A plasmid stabilization protein from an unclassified Sphingomonas poses a problem of mixed chemistry: its largely helical site sets greasy side chains beside charged ones, so a nanobody must cover the former without stranding the latter. All structures and binding outcomes here were computed, not measured.

Target: MILRWSQTARDDLTDILLHIAADDPAMALRFIDGLTTVGEALLDAPRGYPIVDGIRAKNIRRRSYRGYGLYYRVMGERLTILRVLHGARDVHSLLDKNPATD

Starting nanobody: QVQLVESGGGLVQAGGSLRLSCAASRRISDDIAMAWFRQAPGKEREFVAKITQSDGTTTYGDSVKGRFTISRDKGKNTVYLQMDSLKPEDTAVYYCAAIDMRFRGNSVTVNLYWGQGTQVTVSS

Folding the sequences together gives this model.
């Protein structure tokens, strides 16, 4: 199974890094390393995390890490991380408005 | 390693314009984002603008939207910040940053580089 990060998810990681790096660059790098490590570990249990309910897009799953949600989809032999978003805000607007591309 | 050098700072009257430059020591690849930050005396460092090198997508801080424009020079290692309608509140040291995220196989490597900064002073 191949792990992919959508362009939007890569942009999310960059924005998170920049937000933290304003105050603490070393913390920013450690936090992104934690997020990416959790993302890589999804391959150990691709269907082990809950499906997100109440959105138009199907088969989107969520894994939590320290206040962030990694939103991903498994299709065939590909696991694509679609977004990395803070909290449990209304992800319907974010995921439905900006659908991921692979 | 990437070294970043800012230039173009200076003294300007309120309502004026300045253009900052950030030169990188080597070619900026598609997996590198460039950003501007600023820090005023006694305040925390603040995000100003970002440009993604792969597709040129830009993002701005709320305090500068509509007044500042980040851009890049095609085929060069330089990113610009055009600052229009300057206010005394824009007085700060402006820093360039480069974010190098490399997605290789199933692994991600992240590096962050900073310039030394350039002073912008806006007089009323």

Numbering is sequential along each chain. Initially, the nanobody's CDR3 covered target L13, L17 and I32, while K50 in CDR2 paired with target D15. Each mutant was built on the baseline, the best design so far.

## Mutant 1

What S54H in CDR2 and S107K in CDR3 did to predicted binding was improve it. Both serines had only grazed the target. H54 hydrogen-bonded to target Q7 and D11, and K107 formed a salt bridge with target E40, so longer polar reach probably helped. Both were carried forward.

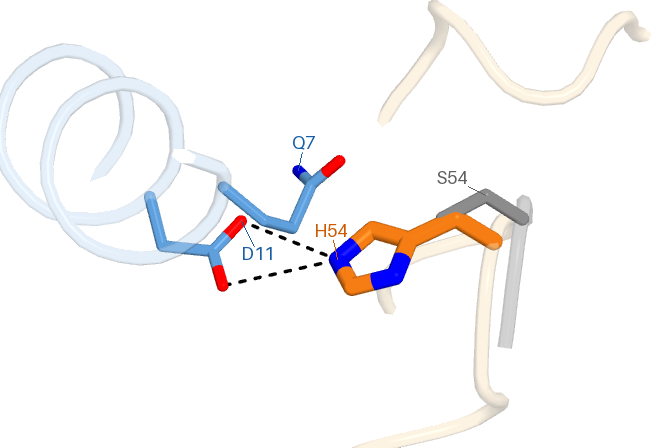
S54H beside target Q7 and D11, with the old side chain gray, the new orange and target residues blue. In every panel, a dashed line is a polar contact in that particular model; the text counts only contacts that most of the models share.

## Mutant 2

In the presence of T52F (CDR2) and V108P (CDR3), modelled binding appeared enhanced. F52 laid its ring against target D11 and T14, where threonine had offered little. P108 retained target T36 but, lacking an amide hydrogen, lost the backbone bond to target E40. The added packing perhaps outweighed this and the loss of N106's bond to target L3. This became the baseline.

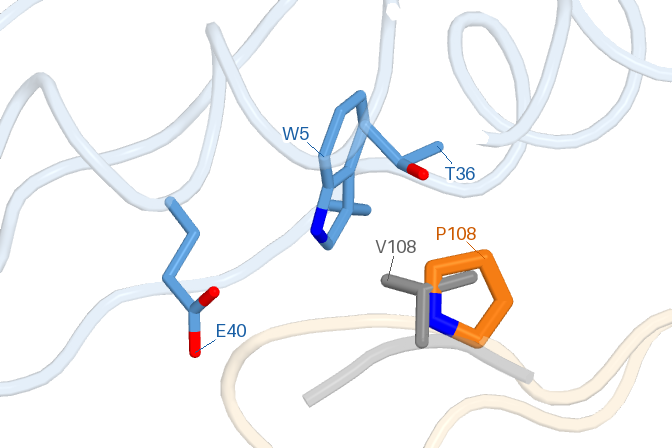
V108P with target W5, T36 and E40.

## Mutant 3

With I99V, K107N, V110L and N111S in CDR3, predicted binding was stronger. K107, by then paired with target D33, gave way to an asparagine that hydrogen-bonded to target W5 and the T36 backbone. Position 110 moved from target L29 to the hydrophobic cluster of L13, L17 and I32. Either could explain the gain, as contacts at 99 and 111 changed little. All four were kept.

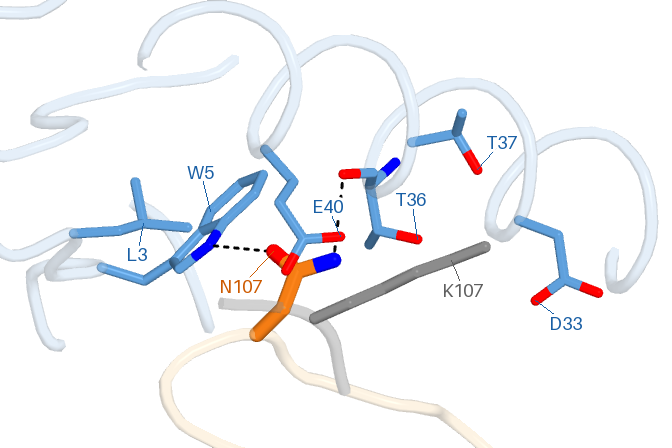
K107N among target L3, W5, D33, T36 and E40.

## Mutant 4

L110R and S111L in CDR3 sharply reduced predicted binding. R110 left target L13 and L17 for a salt bridge with target D33, while L111 found no lasting partner. The ion pair apparently could not repay the lost hydrophobic packing, and the baseline stood.

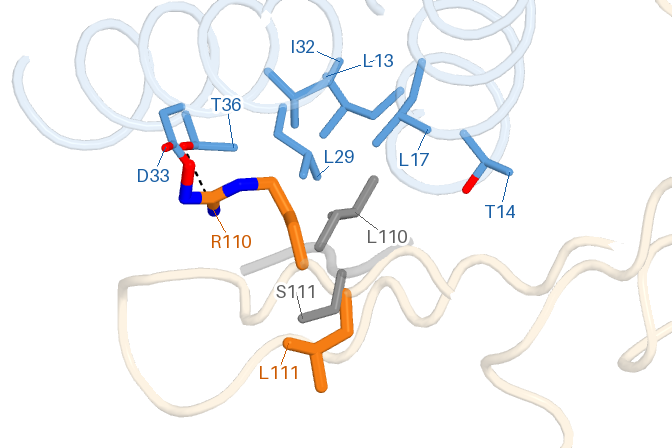
L110R and S111L with target L13, L17, I32 and D33.

## Mutant 5

Given A35S, K50H, F103S and L112F, spanning all three CDRs, modelled binding appeared greatly diminished. H50 replaced the salt bridge to target D15 with a hydrogen bond, S35 scarcely reached target L18, and S103 traded packing against target R10 for a hydrogen bond. Any of these might have outweighed F112's fuller packing. None was kept.

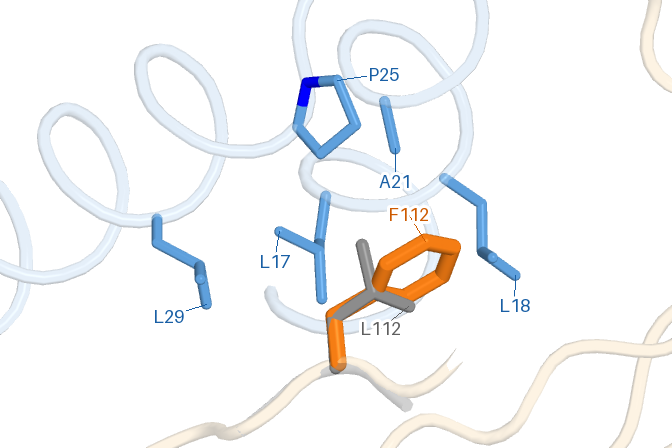
L112F near target L17, A21, P25 and L29.

## Mutant 6

With N106H and N107P in CDR3, predicted binding was weaker than for the baseline. H106 abandoned the target's L3 backbone for E40. Proline, having no side-chain amide, could not reproduce N107's hydrogen bonds to target W5 and T36, a plausible cost. Both were dropped.

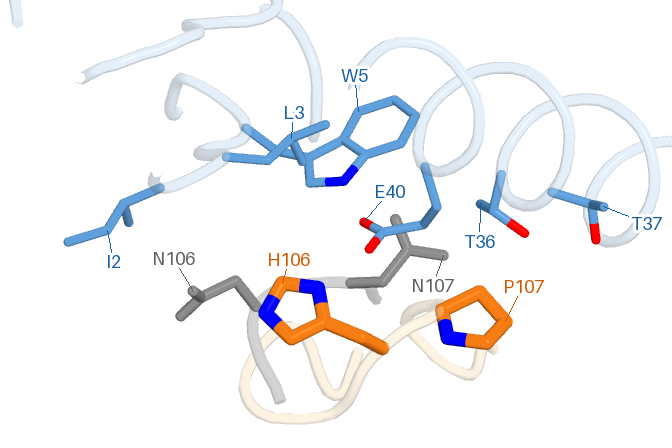
N106H and N107P with target L3, W5, T36 and E40.

## Mutant 7

The effect of H54A and N106V was to lower predicted binding. Alanine in CDR2 no longer reached target Q7 or D11, and valine in CDR3 touched target L3 without bonding to its backbone. Lost polar contacts were the likely cause, and the baseline remained.

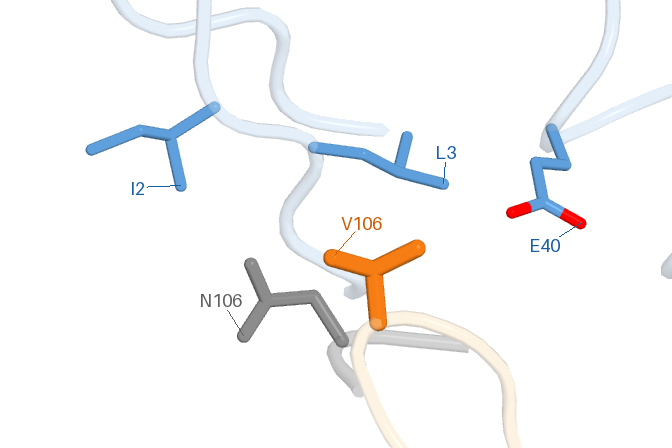
N106V near target I2, L3 and E40.

## Mutant 8

In the presence of A33Y in CDR1 and N107R, P108R and S111Q in CDR3, computed binding appeared diminished. R108 formed salt bridges with target D33 and E40, but R107 disengaged, the nanobody shifted, and F52 left target D11 and T14. Matching charges seemingly did not compensate for the altered fit, and the set was discarded.

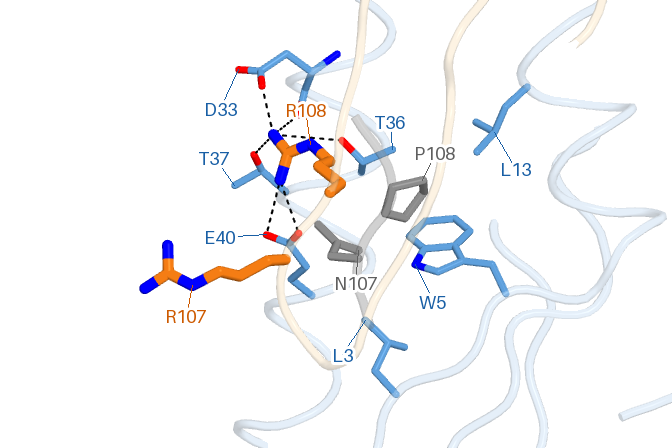
N107R and P108R with target W5, D33, T36 and E40.

## Mutant 9

With M101D and L110R in CDR3, binding was predicted to be weaker. D101 paired with target R10, but R110 brought positive charge close to that same arginine and onto target L13 and L17. This mismatch, or N107's lost bond to target W5, may have been responsible. Neither mutation survived.

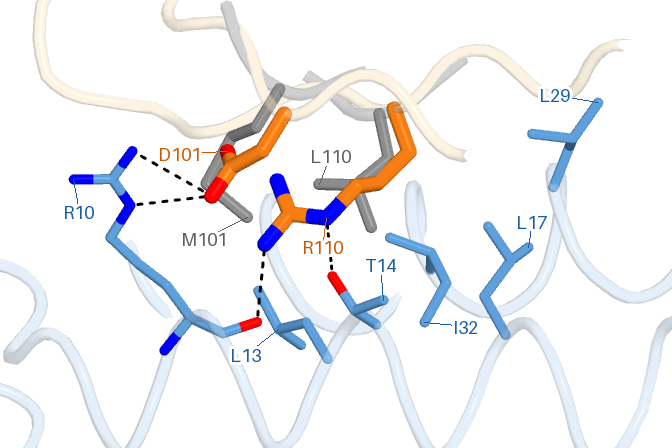
M101D and L110R beside target R10, L13 and L17.

## Mutant 10

What F52Y and N106R did to predicted binding was essentially nothing. Y52 preserved ring packing against target D11 and T14 and added hydrogen bonds, while R106 lay against target I2 and L3 without asparagine's backbone bond. Either the changes cancelled or these bonds mattered little. The baseline was retained.

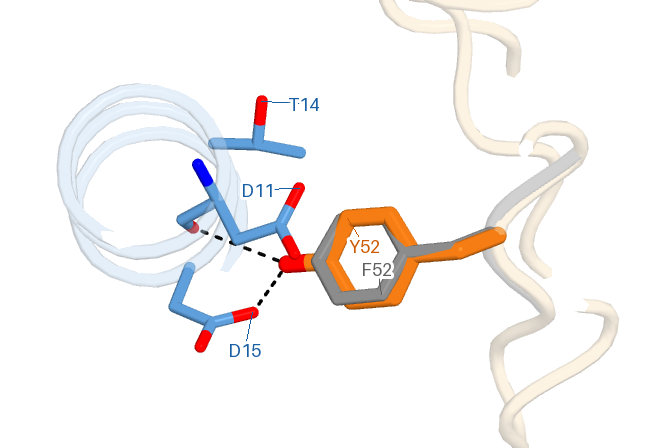
F52Y against target D11, T14 and D15.

## Mutant 11

On introducing D31E, F52G, V99H and F103N, modelled binding appeared much diminished. In CDR1, E31 lost the salt bridge to target R10 despite keeping its charge. Glycine removed CDR2's ring from the helix, H99 lost target L18, and N103 hydrogen-bonded to target R10 instead of packing there. The damage was probably shared, and all were dropped.

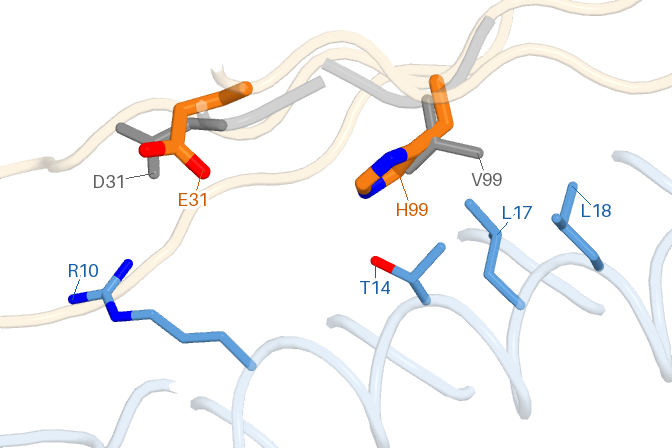
D31E and V99H with target R10, T14, L17 and L18.

## Mutant 12

With D31G, F52Y, L110G and L112F in place, predicted binding was far weaker. The glycines gave up the salt bridge to target R10 and the packing into target L13, L17 and I32. Since Y52 had appeared in a neutral mutant, these truncations seemed likelier culprits, though F112 could have contributed. The baseline held.

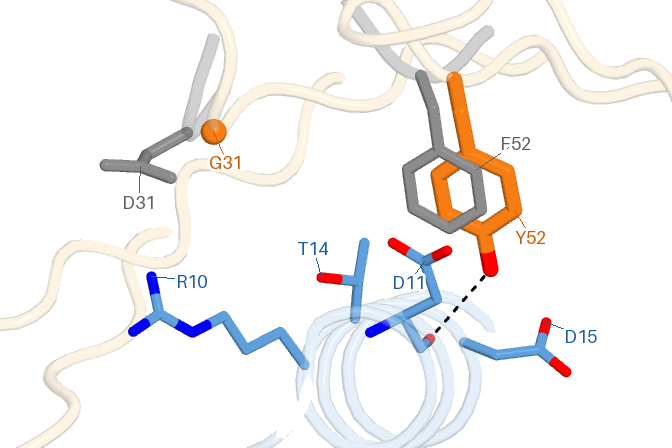
D31G and F52Y near target R10, D11, T14 and D15.

## Mutant 13

Together, F52V, F103Y, N107D and L112V cut predicted binding severely. V52 merely brushed target D11, and D107 exchanged asparagine's hydrogen bonds for a carboxylate near target E40, presumably a repulsive pairing. Y103's new bond to target R10 and V112's packing against target L17 and L29 did not rescue the set.

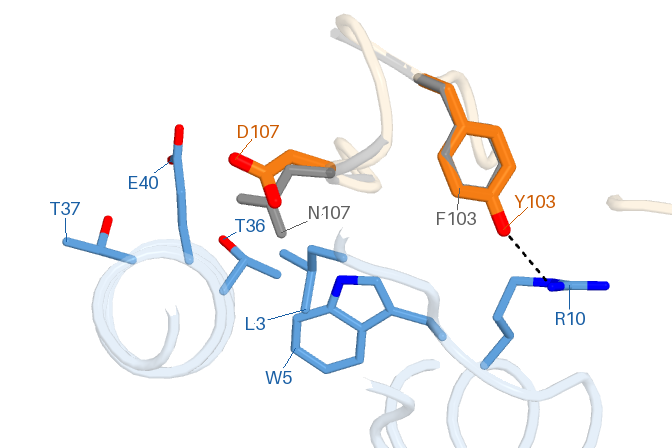
F103Y and N107D with target W5, R10, T36 and E40.

## Mutant 14

In the presence of K50R and V99Y, computed binding appeared greatly diminished. R50 kept lysine's partners, target D15 and L18, whereas Y99 lost target L18. Extra bulk may have disturbed the fit, but these modest contact changes did not explain so large a drop. Neither was kept.

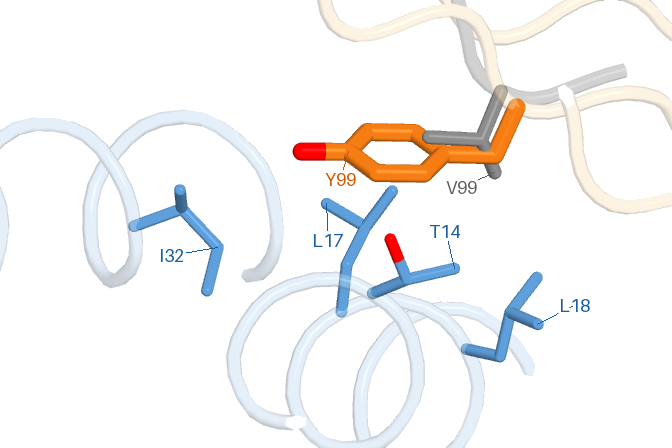
V99Y beside target T14, L17 and L18.

## Mutant 15

With N107Y and L110P in CDR3, predicted binding fell below the baseline's. Y107 bonded to target D33 rather than W5 and T36, and P110 exchanged target L13 for L29. Both disturbed seemingly well-matched contacts, and proline may also have constrained the loop. The pair was dropped.

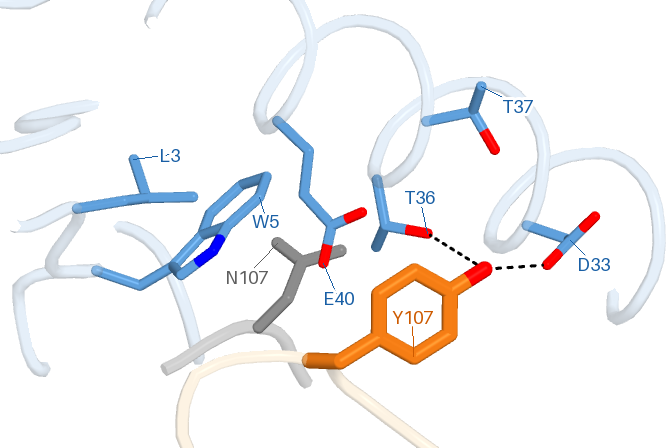
N107Y among target W5, D33, T36 and E40.

## Mutant 16

What K50E and L112V did to predicted binding was reduce it drastically. E50 faced target D15 with a like charge, replacing the salt bridge. Position 112 made only glancing contacts before and after, so charge reversal was the likelier cause. The baseline stayed.

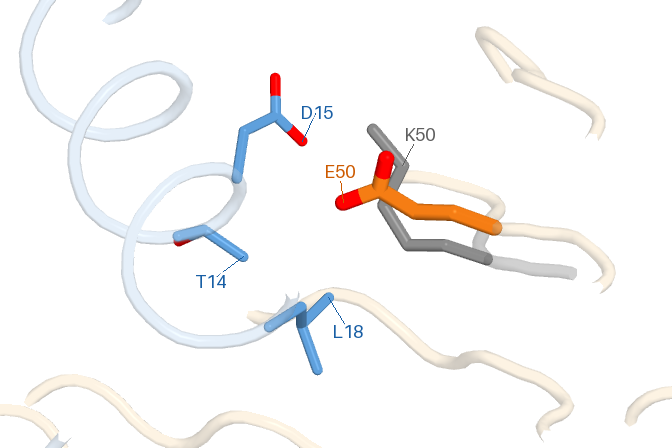
K50E near target T14, D15 and L18.

## Mutant 17

Given M101I and P108A in CDR3, modelled binding appeared diminished. I101 touched target L13 instead of R10. A108 regained the backbone bond to target E40 but lost target W5, and N106 released target L3. Proline may have helped shape this loop, though that was not isolated. Both mutations were discarded.

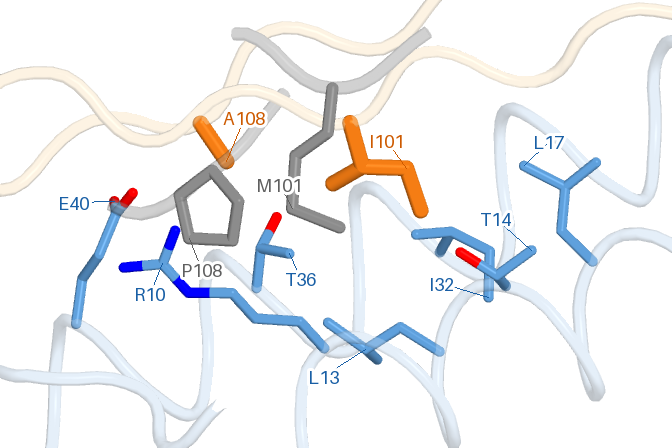
M101I and P108A with target R10, L13, T36 and E40.

## Mutant 18

With A35L, P108F, L110I and L112M in place, predicted binding was much weaker. F108 reached target L13 as I110 lost it, and M112 settled against target L17 and A21. Binder L35 still met target L18, but V99 no longer did. Crowding was possible, though the contacts gave no clear explanation. None was carried forward.

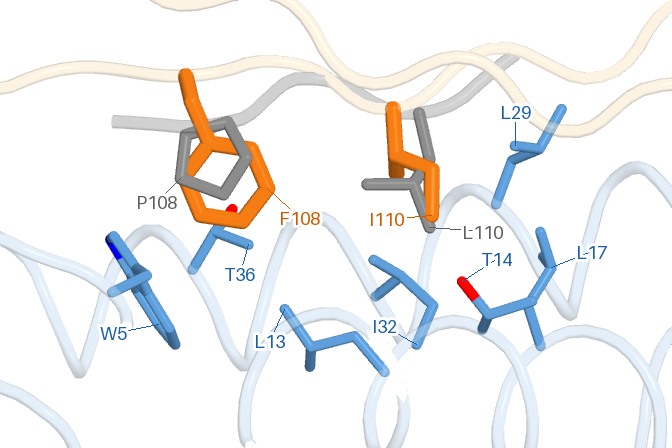
P108F and L110I among target W5, L13, L17 and I32.

## The resulting design

Mutant 3 was the overall best, with predicted binding far better than at the start. It carried T52F, S54H, I99V, S107N, V108P, V110L and N111S.

Final nanobody: QVQLVESGGGLVQAGGSLRLSCAASRRISDDIAMAWFRQAPGKEREFVAKIFQHDGTTTYGDSVKGRFTISRDKGKNTVYLQMDSLKPEDTAVYYCAAVDMRFRGNNPTLSLYWGQGTQVTVSS

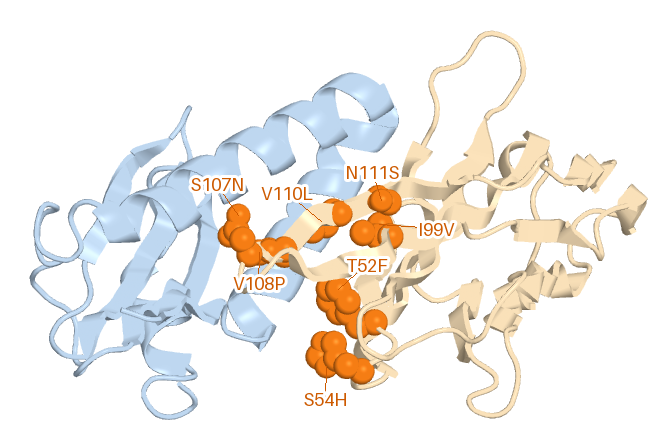
The final complex, with the target pale blue, the binder pale orange and mutated side chains as orange spheres.

Along the target helix from Q7 to L18, the predictions favored a binder with lysine at 50 opposite target D15, an aromatic ring at 52, histidine at 54 reaching target D11, and aspartate at 31 facing target R10. Compact binder A35 and V99 sat against target L18, alongside framework F37.

In CDR3, they favored leucine at 110 for target L13, L17 and I32, a neutral amide at 107 for target W5 and T36, proline at 108, and nonpolar packing from 101 and 103 against target R10.

Because mutations always came in groups, these preferences remain inferences. The predictions argued against acids facing target D15 or E40, arginine or glycine at 110, small residues at 52 and bulk at 99, and against sacrificing a good fit for an extra salt bridge.